Shaping a nanobody against a Rieske iron-sulfur subunit

An arginine stands on one strand of this site, with a second close by and an acidic loop and a hydrophobic patch for company. The target is the Rieske iron-sulfur subunit of the cytochrome bc1 complex from Agrococcus, and the binder is a nanobody. Every structure here is modeled, and every verdict on binding is a prediction drawn from the modeled interface, not a measurement.

Target: MSSNASGPQLTRRAAIGACLAGGAMTLSACAGGDDFVELEPGTGGTATFEIDDISVGSGGFLQIDKNAVIVTRPAEDEFHAFSGVCTHQGCTVRMRESVIHCPCHNSEFDVTTGDVLAGPAPTALKEFTIEVSGSTATITM

Starting nanobody: QVQLQESGGGLVQAGGSLRLSCAASGSVSSLNDVTWYRQAPGKQREWVATMFGKYYRNYASSVEGRFTLSRDNAKNTVYLQMNSLKPEDTAVYYCNLYYDDENYWGQGTQVTVSS

Here is the predicted structure of the unmutated complex.
């Protein structure tokens, strides 16, 4: 029984993609896992990012032309982009567990719709277009 | 265990400057999500400024242009430089670190701006 295959050669990107972002971070980043990440900023009303930079059930934050934007990935092929500015008093929101959370007064927003789940924020987060093509996603404000 | 300590508050005349420090100690590897708040007597705590990651810095409209965030990673410290201080800036200032799904708060530092 000759082993012509050395076994499936998994690309380490798929298995450790969340852990490899420049070599030095692989040792500690894997332990912390699934946190809300900072993505590269955009200009001209758009930004792009690699979809594997965001884990399923998590999210990312970026600026487009200095405007705060939050991205959520509630499922493998599901991405949403919203304003990262809380509608109560303008604090910056974060993804926390399964909601978008504003830490200033604990407003919460839905990760799929941006709708208010808990006040005092009075209105939903503005939603932006996000489009996936291959391994990248593009946000248009 | 993560602990935060604010310092740098004090009494200053209107138009003066102060630099607040928020020093983190314990099991913390980065100061990636730090927010400053303040609370004046008889008022609710209000947001002042947020630093997130490498690029994001945002400020409440009442302080924009006068307050500046910075960070010294070697010292595990975030700074709030407060210029052109007004009596309305009088408050206890708190820093908050969001780290590993937890919020950590300092004890606060008093800033008093006299006219």
């Amino acid at each position: 029984m000759s082993s012509n295959a050395s076994g499936p050669q998994l690309t380490r990107r798929a298995a450790i993609g969340a852990c490899l972002a420049g070599g030095a971070m692989t040792l500690s980043a894997c332990a912390g896992g699934d946190d809300f990440v900072e993505l590269e900023p955009g200009t001209g009303g758009t930004a792009t990012f690699e979809i594997d930079d965001i884990s399923v059930g998590s999210g990312g934050f970026l600026q487009i032309d200095k405007n705060a934007v939050i991205v959520t990935r509630p499922a493998e092929d599901e991405f949403h982009a919203f304003s990262g500015v809380c509608t109560h008093q303008g604090c910056t929101v974060r993804m926390r567990e399964s909601v978008i959370h504003c830490p200033c007064h604990n407003s919460e927003f839905d990760v799929t719709t941006g709708d208010v789940l808990a006040g005092p924020a009075p209105t939903a987060l503005k939603e932006f277009t996000i489009e996936v093509s291959g391994s990248t996603a593009t946000i248009t404000m | 265990q993560v602990q935060l300590q604010e310092s740098g508050g004090g009494l200053v005349q209107a138009g003066g400057s102060l630099r607040l420090s928020c020093a983190a100690s314990g099991s913390v590897s980065s100061l990636n999500d730090v927010t400053w708040y303040r609370q004046a007597p008889g008022k609710q705590r209000e947001w002042v400024a947020t630093m997130f990651g490498k690029y994001y810095r945002n400020y409440a409209s009442s302080v924009e242009g006068r307050f500046t965030l910075s960070r010294d990673n070697a010292k595990n410290t975030v700074y709030l430089q407060m210029n052109s201080l007004k009596p309305e800036d009088t408050a206890v200032y708190y820093c908050n670190l969001y780290y590993d799904d937890e919020n950590y708060w300092g004890q606060g530092t008093q800033v008093t701006v006299s006219s």

Numbering runs sequentially along each chain, not by an antibody scheme. Each step mutates the parent, the best nanobody so far, and is compared with it.

Problem: In step 1, what does Asp33Arg + Thr35Ser do? In CDR1, Asp33 forms a salt bridge with target Arg94, which Thr35 only grazes.

Solution: The prediction is essentially level, so the parent stays. The pose shifts, and Arg33 pairs with target Asp35 and bonds to the Val93 backbone, while Ser35 finds no steady partner. The new contacts may simply offset those lost.

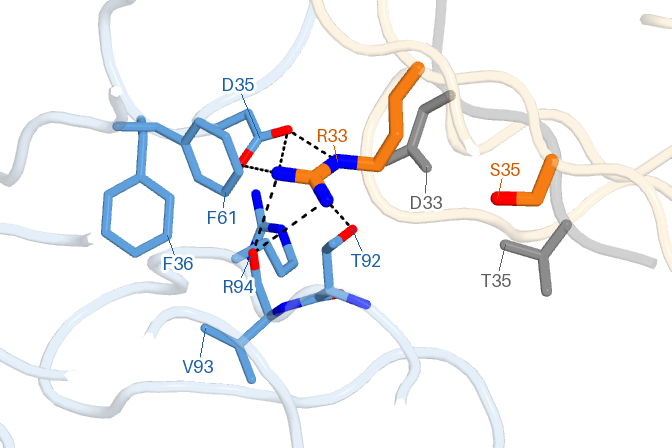
Asp33Arg + Thr35Ser near target Asp35, Val93 and Arg94, with old side chains gray, new ones orange and target residues blue. Only one of the repeated predictions is pictured each time, with dashes for its possible hydrogen bonds; the text counts only contacts that most of the models share.

Problem: How does step 2, Lys54Ala + Asn103Asp, fare? CDR2's Lys54 bonds through its backbone to target Glu38, and CDR3's Asn103 brushes target Arg96.

Solution: It ranks about the same and is set aside. Ala54 keeps the backbone bond, which needs no particular side chain. Asp103 forms salt bridges with target Arg94 and Arg96, yet no net gain follows.

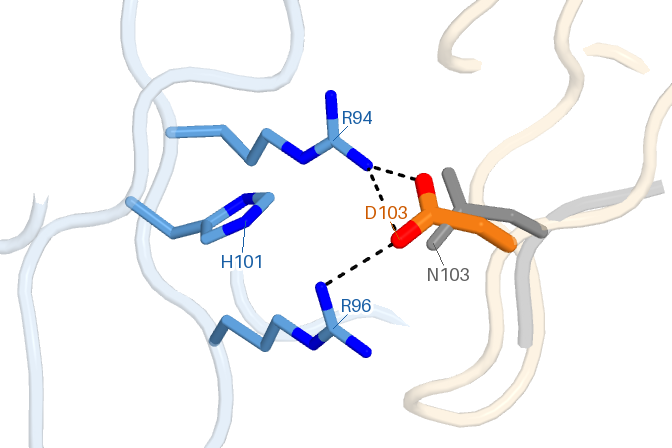
Asn103Asp beside target Arg94 and Arg96.

Problem: Step 3 tries Thr50His + Tyr56Lys in CDR2. Thr50 skims target Thr92, while Tyr56 rests on target Phe61, Gln63, Ala68 and Thr92, hydrogen-bonding to Gln63 and Thr92. What happens?

Solution: The pair is predicted to diminish binding, and the model cannot place it reliably. Lysine probably makes a poor substitute for a ring on this partly hydrophobic patch, though His50 may share the blame.

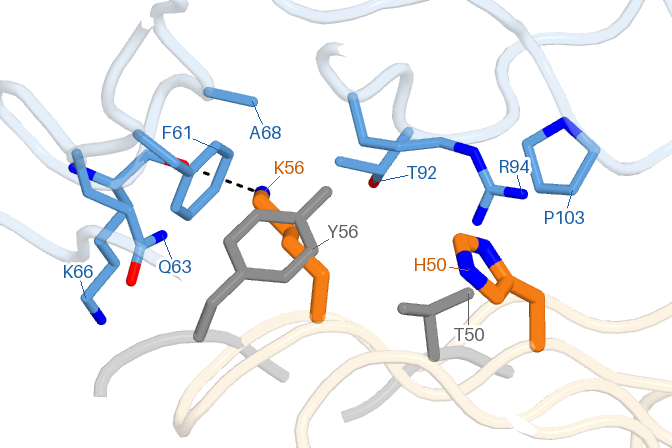
Thr50His + Tyr56Lys near target Phe61, Gln63, Ala68 and Thr92.

Problem: What about Asp33Trp + Tyr56Lys in step 4, replacing the partner of target Arg94 and the ring on target Phe61?

Solution: This ranks far worse, again without a trustworthy pose. Losing a charge pair on top of the aromatic packing is a plausible cause.

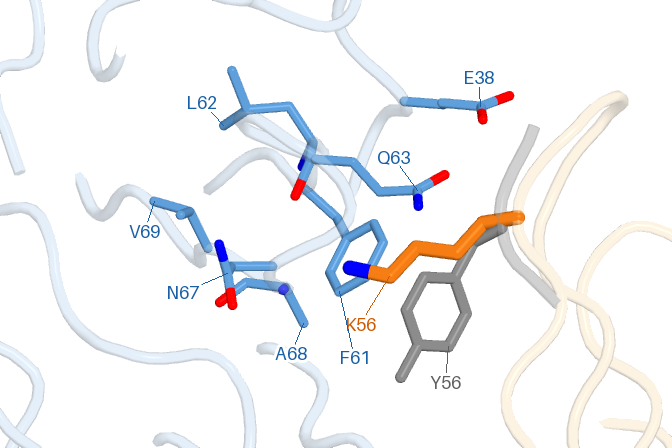
Tyr56Lys laid onto the parent's pose, near target Phe61, Gln63 and Ala68.

Problem: Step 5 makes Phe52Leu + Asn58Gln in CDR2. Phe52 lies against target Phe36, Glu38 and Phe61, and Asn58 hardly reaches target Gly90. Which way does it go?

Solution: The variant is predicted to bind far better and becomes the parent. In a shifted pose, Leu52 nestles among target Phe36, Phe61, Thr92 and Arg94. Gln58 bonds to the target's Gly90 and Thr92 backbone and the Thr92 side chain, while binder Ser30 and Asn32 gain bonds to target Asp34. A smaller residue at 52 and a longer one at 58 may together allow a closer fit.

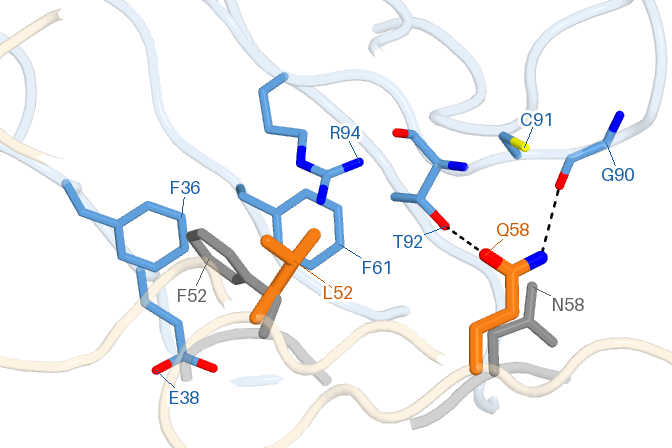
Phe52Leu + Asn58Gln among target Phe36, Phe61, Gly90, Thr92 and Arg94.

Problem: What comes of Thr35Ser + Asn103Asp in step 6? Thr35 now hydrogen-bonds to target Arg94, and Asn103 still just brushes target Arg96.

Solution: The pair comes out ahead in the prediction and is carried forward. Ser35 keeps the bond and Asp103 stays peripheral, so the contacts do not explain the gain. Extra negative charge near the arginines might help.

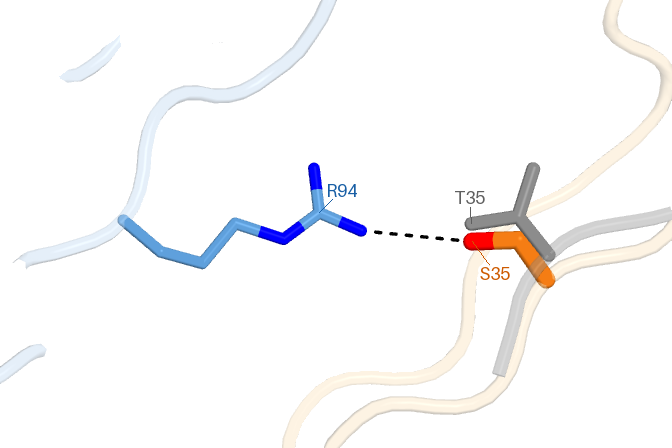
Thr35Ser beside target Arg94.

Problem: Step 7 is Gly53Asn + Asp100Gln. CDR2's Gly53 grazes target Phe36 and Glu38, while CDR3's Asp100 lies against target Gly32 and Gly33, bonding to the latter's backbone. How does it rank?

Solution: Far worse. Asn53 meets target Glu38, but Gln100 has no lasting contact, and the shifted binder loses its CDR1 bonds to target Asp34. Either lost anchoring or crowding at the former glycine could be responsible.

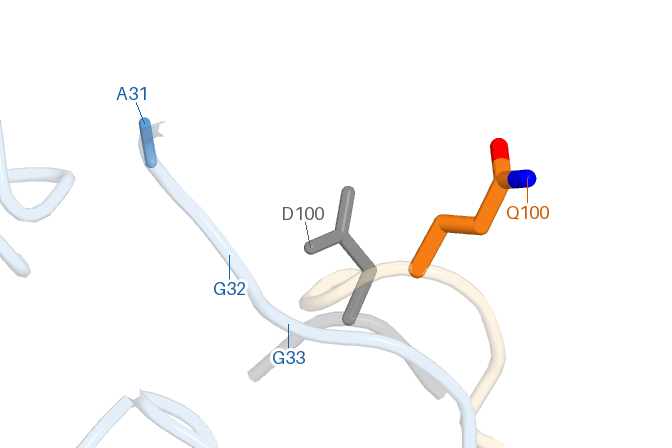
Asp100Gln near target Gly32 and Gly33.

Problem: And Gly53Asp + Tyr55Asn, in step 8? Next to Gly53, Tyr55 leans on target Glu38 and Pro41 and hydrogen-bonds to Glu38, Glu40 and Gln63.

Solution: Predicted binding falls sharply, and no dependable pose emerges. The pair removes a ring and puts an acid near target Glu38, and both changes are plausibly costly.

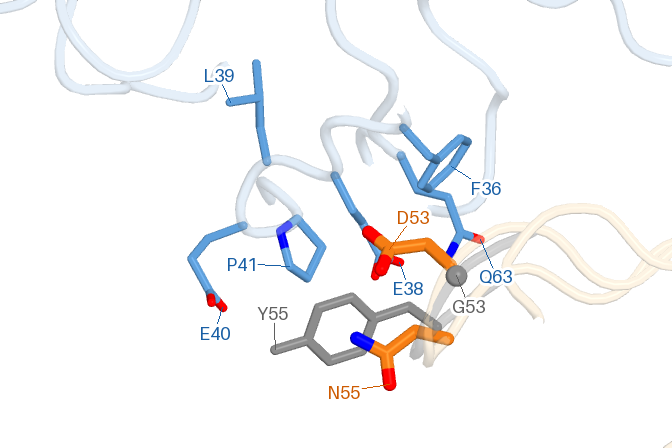
Gly53Asp + Tyr55Asn laid onto the parent's pose, near target Glu38, Glu40 and Pro41.

Problem: What does Gln58Glu + Asp101Asn do in step 9? Gln58 bonds to target Gly90 and Thr92, and CDR3's Asp101 sits near the like charges of target Asp35 and Glu97.

Solution: It comes out far behind in the prediction. Asn101 removes the repulsion, but Glu58 keeps only the Thr92 bonds, and binder Ser35 lets go of target Arg94. Unlike glutamine, a charged glutamate cannot donate a hydrogen bond, which may explain the lost Gly90 link.

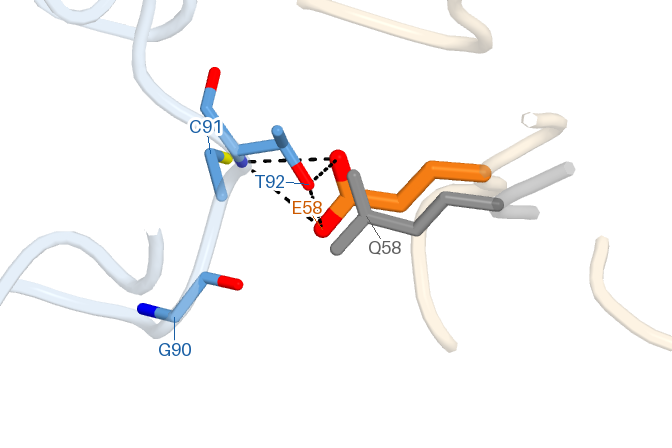
Gln58Glu beside target Gly90, Cys91 and Thr92.

Problem: Step 10 brings Ser30Arg + Leu52Phe. CDR1's Ser30 bonds to target Asp34, and Leu52 touches target Phe36, Phe61, Thr92 and Arg94. What is the result?

Solution: The pair is predicted to diminish binding greatly. Arg30 finds no steady partner, and Phe52 trades target Thr92 and Arg94 for Val37 and Glu38. The pose moves and binder Asp33 loses its salt bridge to target Arg96, perhaps because the ring needs more room.

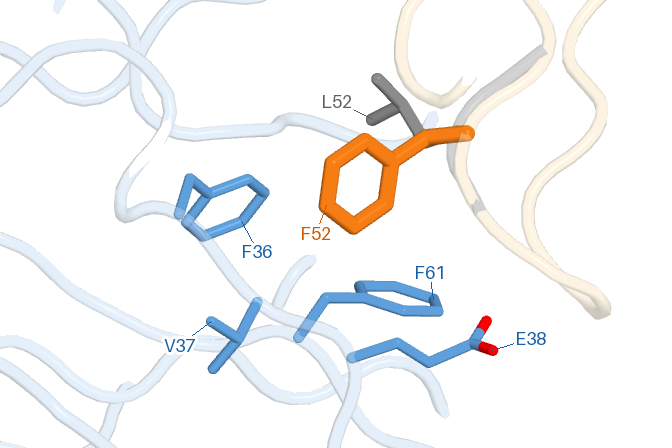
Leu52Phe near target Phe36, Val37, Glu38 and Phe61, with the old binder laid onto the new pose.

Problem: How does Leu52Phe + Tyr98Arg do in step 11? Besides the same leucine, it replaces a CDR3 ring resting on target Arg96.

Solution: It ranks far worse. Phe52 touches only target Phe36 and Phe61, and Arg98 brings positive charge up against target Arg94 and Arg96, where repulsion is likely.

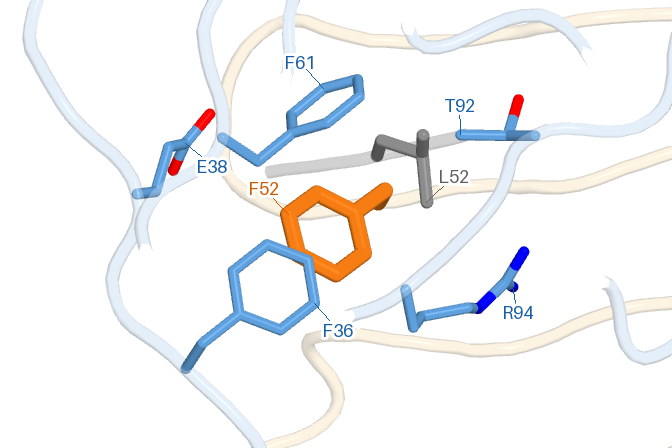
Leu52Phe among target Phe36, Phe61, Thr92 and Arg94.

Problem: Step 12 combines Leu52Phe + Tyr56Phe. Leu52 still reaches target Thr92 and Arg94, while Tyr56 covers the target's Phe61 patch and bonds to Thr92. Where does this land?

Solution: Far behind the parent in the prediction. Phe56 adds target Leu62 and a backbone bond to Glu38, but Phe52 again leaves Thr92 and Arg94, and the shifted CDR1 releases target Asp34. Leu52Phe is common to these last three setbacks, making it the leading suspect.

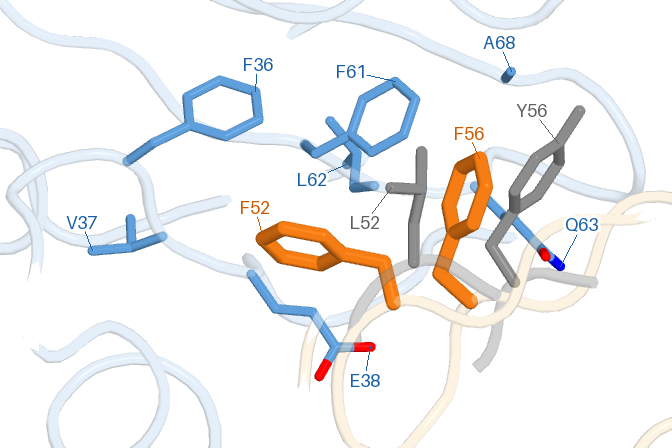
Leu52Phe + Tyr56Phe near target Glu38, Phe61, Leu62 and Gln63.

Problem: What happens with Tyr56Phe + Asp101Glu in step 13? Tyr56 has its hydrogen bond to target Thr92, and Asp101 lies near target Asp35 and Glu97.

Solution: This is predicted to boost binding and becomes the parent. Phe56 spreads over target Phe61, Leu62, Gln63, Ala68 and Thr92, with a backbone bond to Glu38. Glu101 still faces an acid, now target Asp34. CDR1 loses its bonds to that residue as the pose shifts, but framework Tyr37 and Trp47 gain contact with target Cys104 and Gly90 respectively. Broader packing may outweigh the lost bonds, though neither mutation is tested alone.

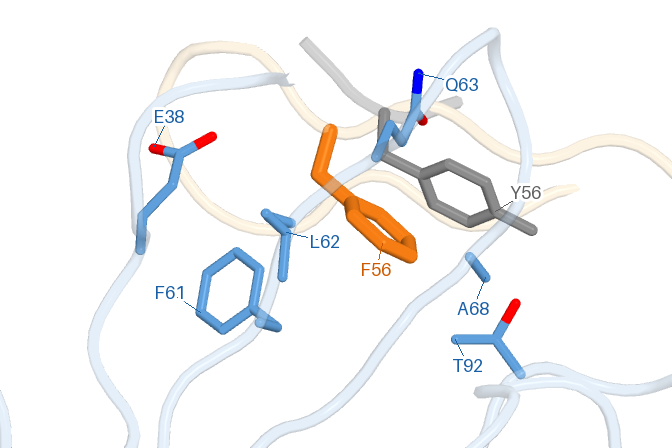
Tyr56Phe against target Phe61, Leu62, Gln63, Ala68 and Thr92.

Problem: Step 14, Phe56Ile + Tyr98Leu, swaps the rings on target Phe61 and Arg96 for branched side chains. How does that go?

Solution: The variant is predicted to bind far worse. Ile56 retains only target Phe61, Leu62 and Ala68, and Leu98 scarcely meets the arginines. Flat rings probably cover these surfaces better.

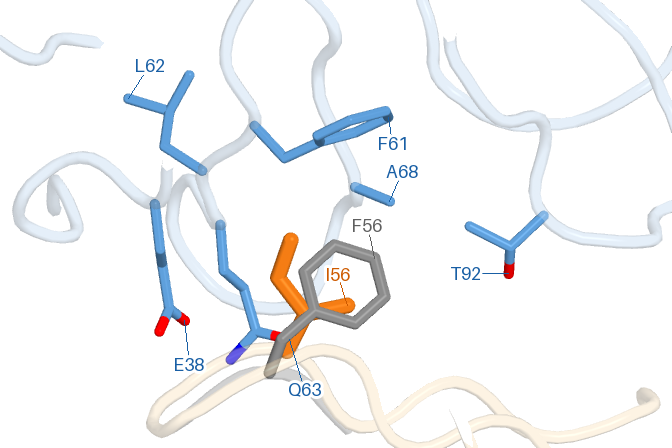
Phe56Ile near target Phe61, Leu62, Gln63, Ala68 and Thr92.

Problem: What of Asp33Leu + Tyr98Arg in step 15? Asp33 now pairs with target Arg94 and Arg96, and Tyr98 lies on Arg96.

Solution: It ranks far worse. Both new side chains settle on target Phe36 in a shifted pose, with Arg98 close to the arginines. Attraction has likely given way to repulsion.

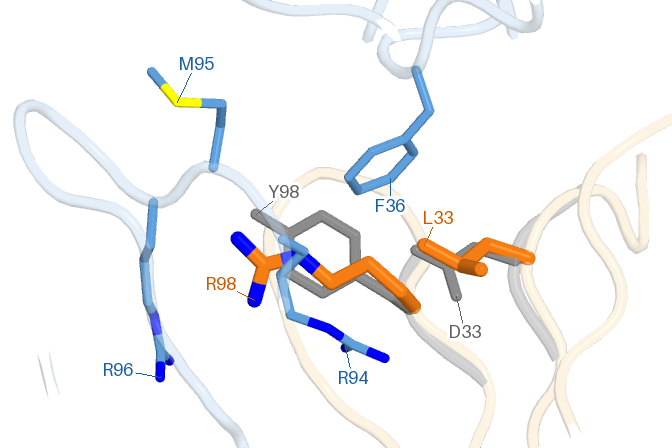
Asp33Leu + Tyr98Arg near target Phe36, Arg94 and Arg96, with the old binder laid onto the new pose.

Problem: Step 16 makes Asp33Glu + Tyr55Phe. Asp33 bridges both target arginines, and Tyr55 rests on target Glu38 and Pro41, with a backbone bond to Glu38. What follows?

Solution: Predicted binding drops steeply, although both replacements keep those contacts. The pose shifts, binder Ser35 and Leu52 leave target Arg94, and Phe56 loses its bond to target Glu38. The longer acid may displace its neighbors, but the missing hydroxyl could also matter.

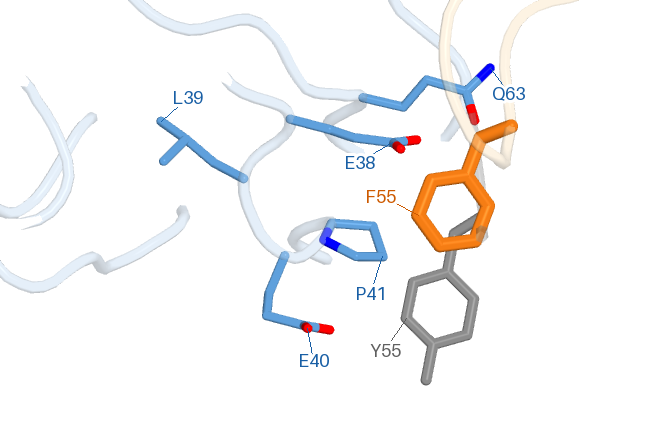
Tyr55Phe beside target Glu38, Glu40 and Pro41.

The best design comes from step 13 and carries Thr35Ser + Phe52Leu + Tyr56Phe + Asn58Gln + Asp101Glu + Asn103Asp. It is predicted to bind far better than the start, with a confidently modeled interface.

Final nanobody: QVQLQESGGGLVQAGGSLRLSCAASGSVSSLNDVSWYRQAPGKQREWVATMLGKYFRQYASSVEGRFTLSRDNAKNTVYLQMNSLKPEDTAVYYCNLYYDEEDYWGQGTQVTVSS

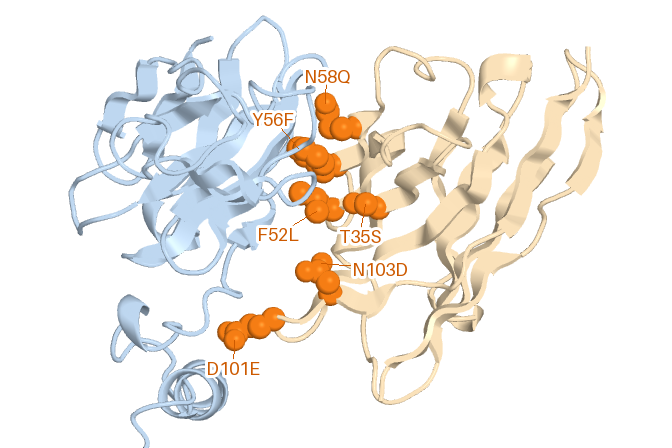
The final complex, target pale blue and binder pale orange, with side chains that differ from the start as orange spheres.

So what does this target want? Because mutations come in pairs, single-position lessons are inferences. Facing target Arg94 and Arg96, the predictions favor aspartate at binder position 33, a small hydroxyl at 35 and an aromatic ring at 98. Around target Phe61 they favor leucine at 52 and an aromatic at 56, with a neutral glutamine at 58 for hydrogen bonding. Binder Gly53 and Tyr55 are best kept beside target Glu38, and framework Tyr37 and Trp47 supply packing on target Cys104.

The predictions disfavor phenylalanine at binder position 52, lysine or isoleucine at 56, and arginine or leucine at 98. Even conservative swaps need care, since they can preserve their own contacts while the rest of the modeled interface slips.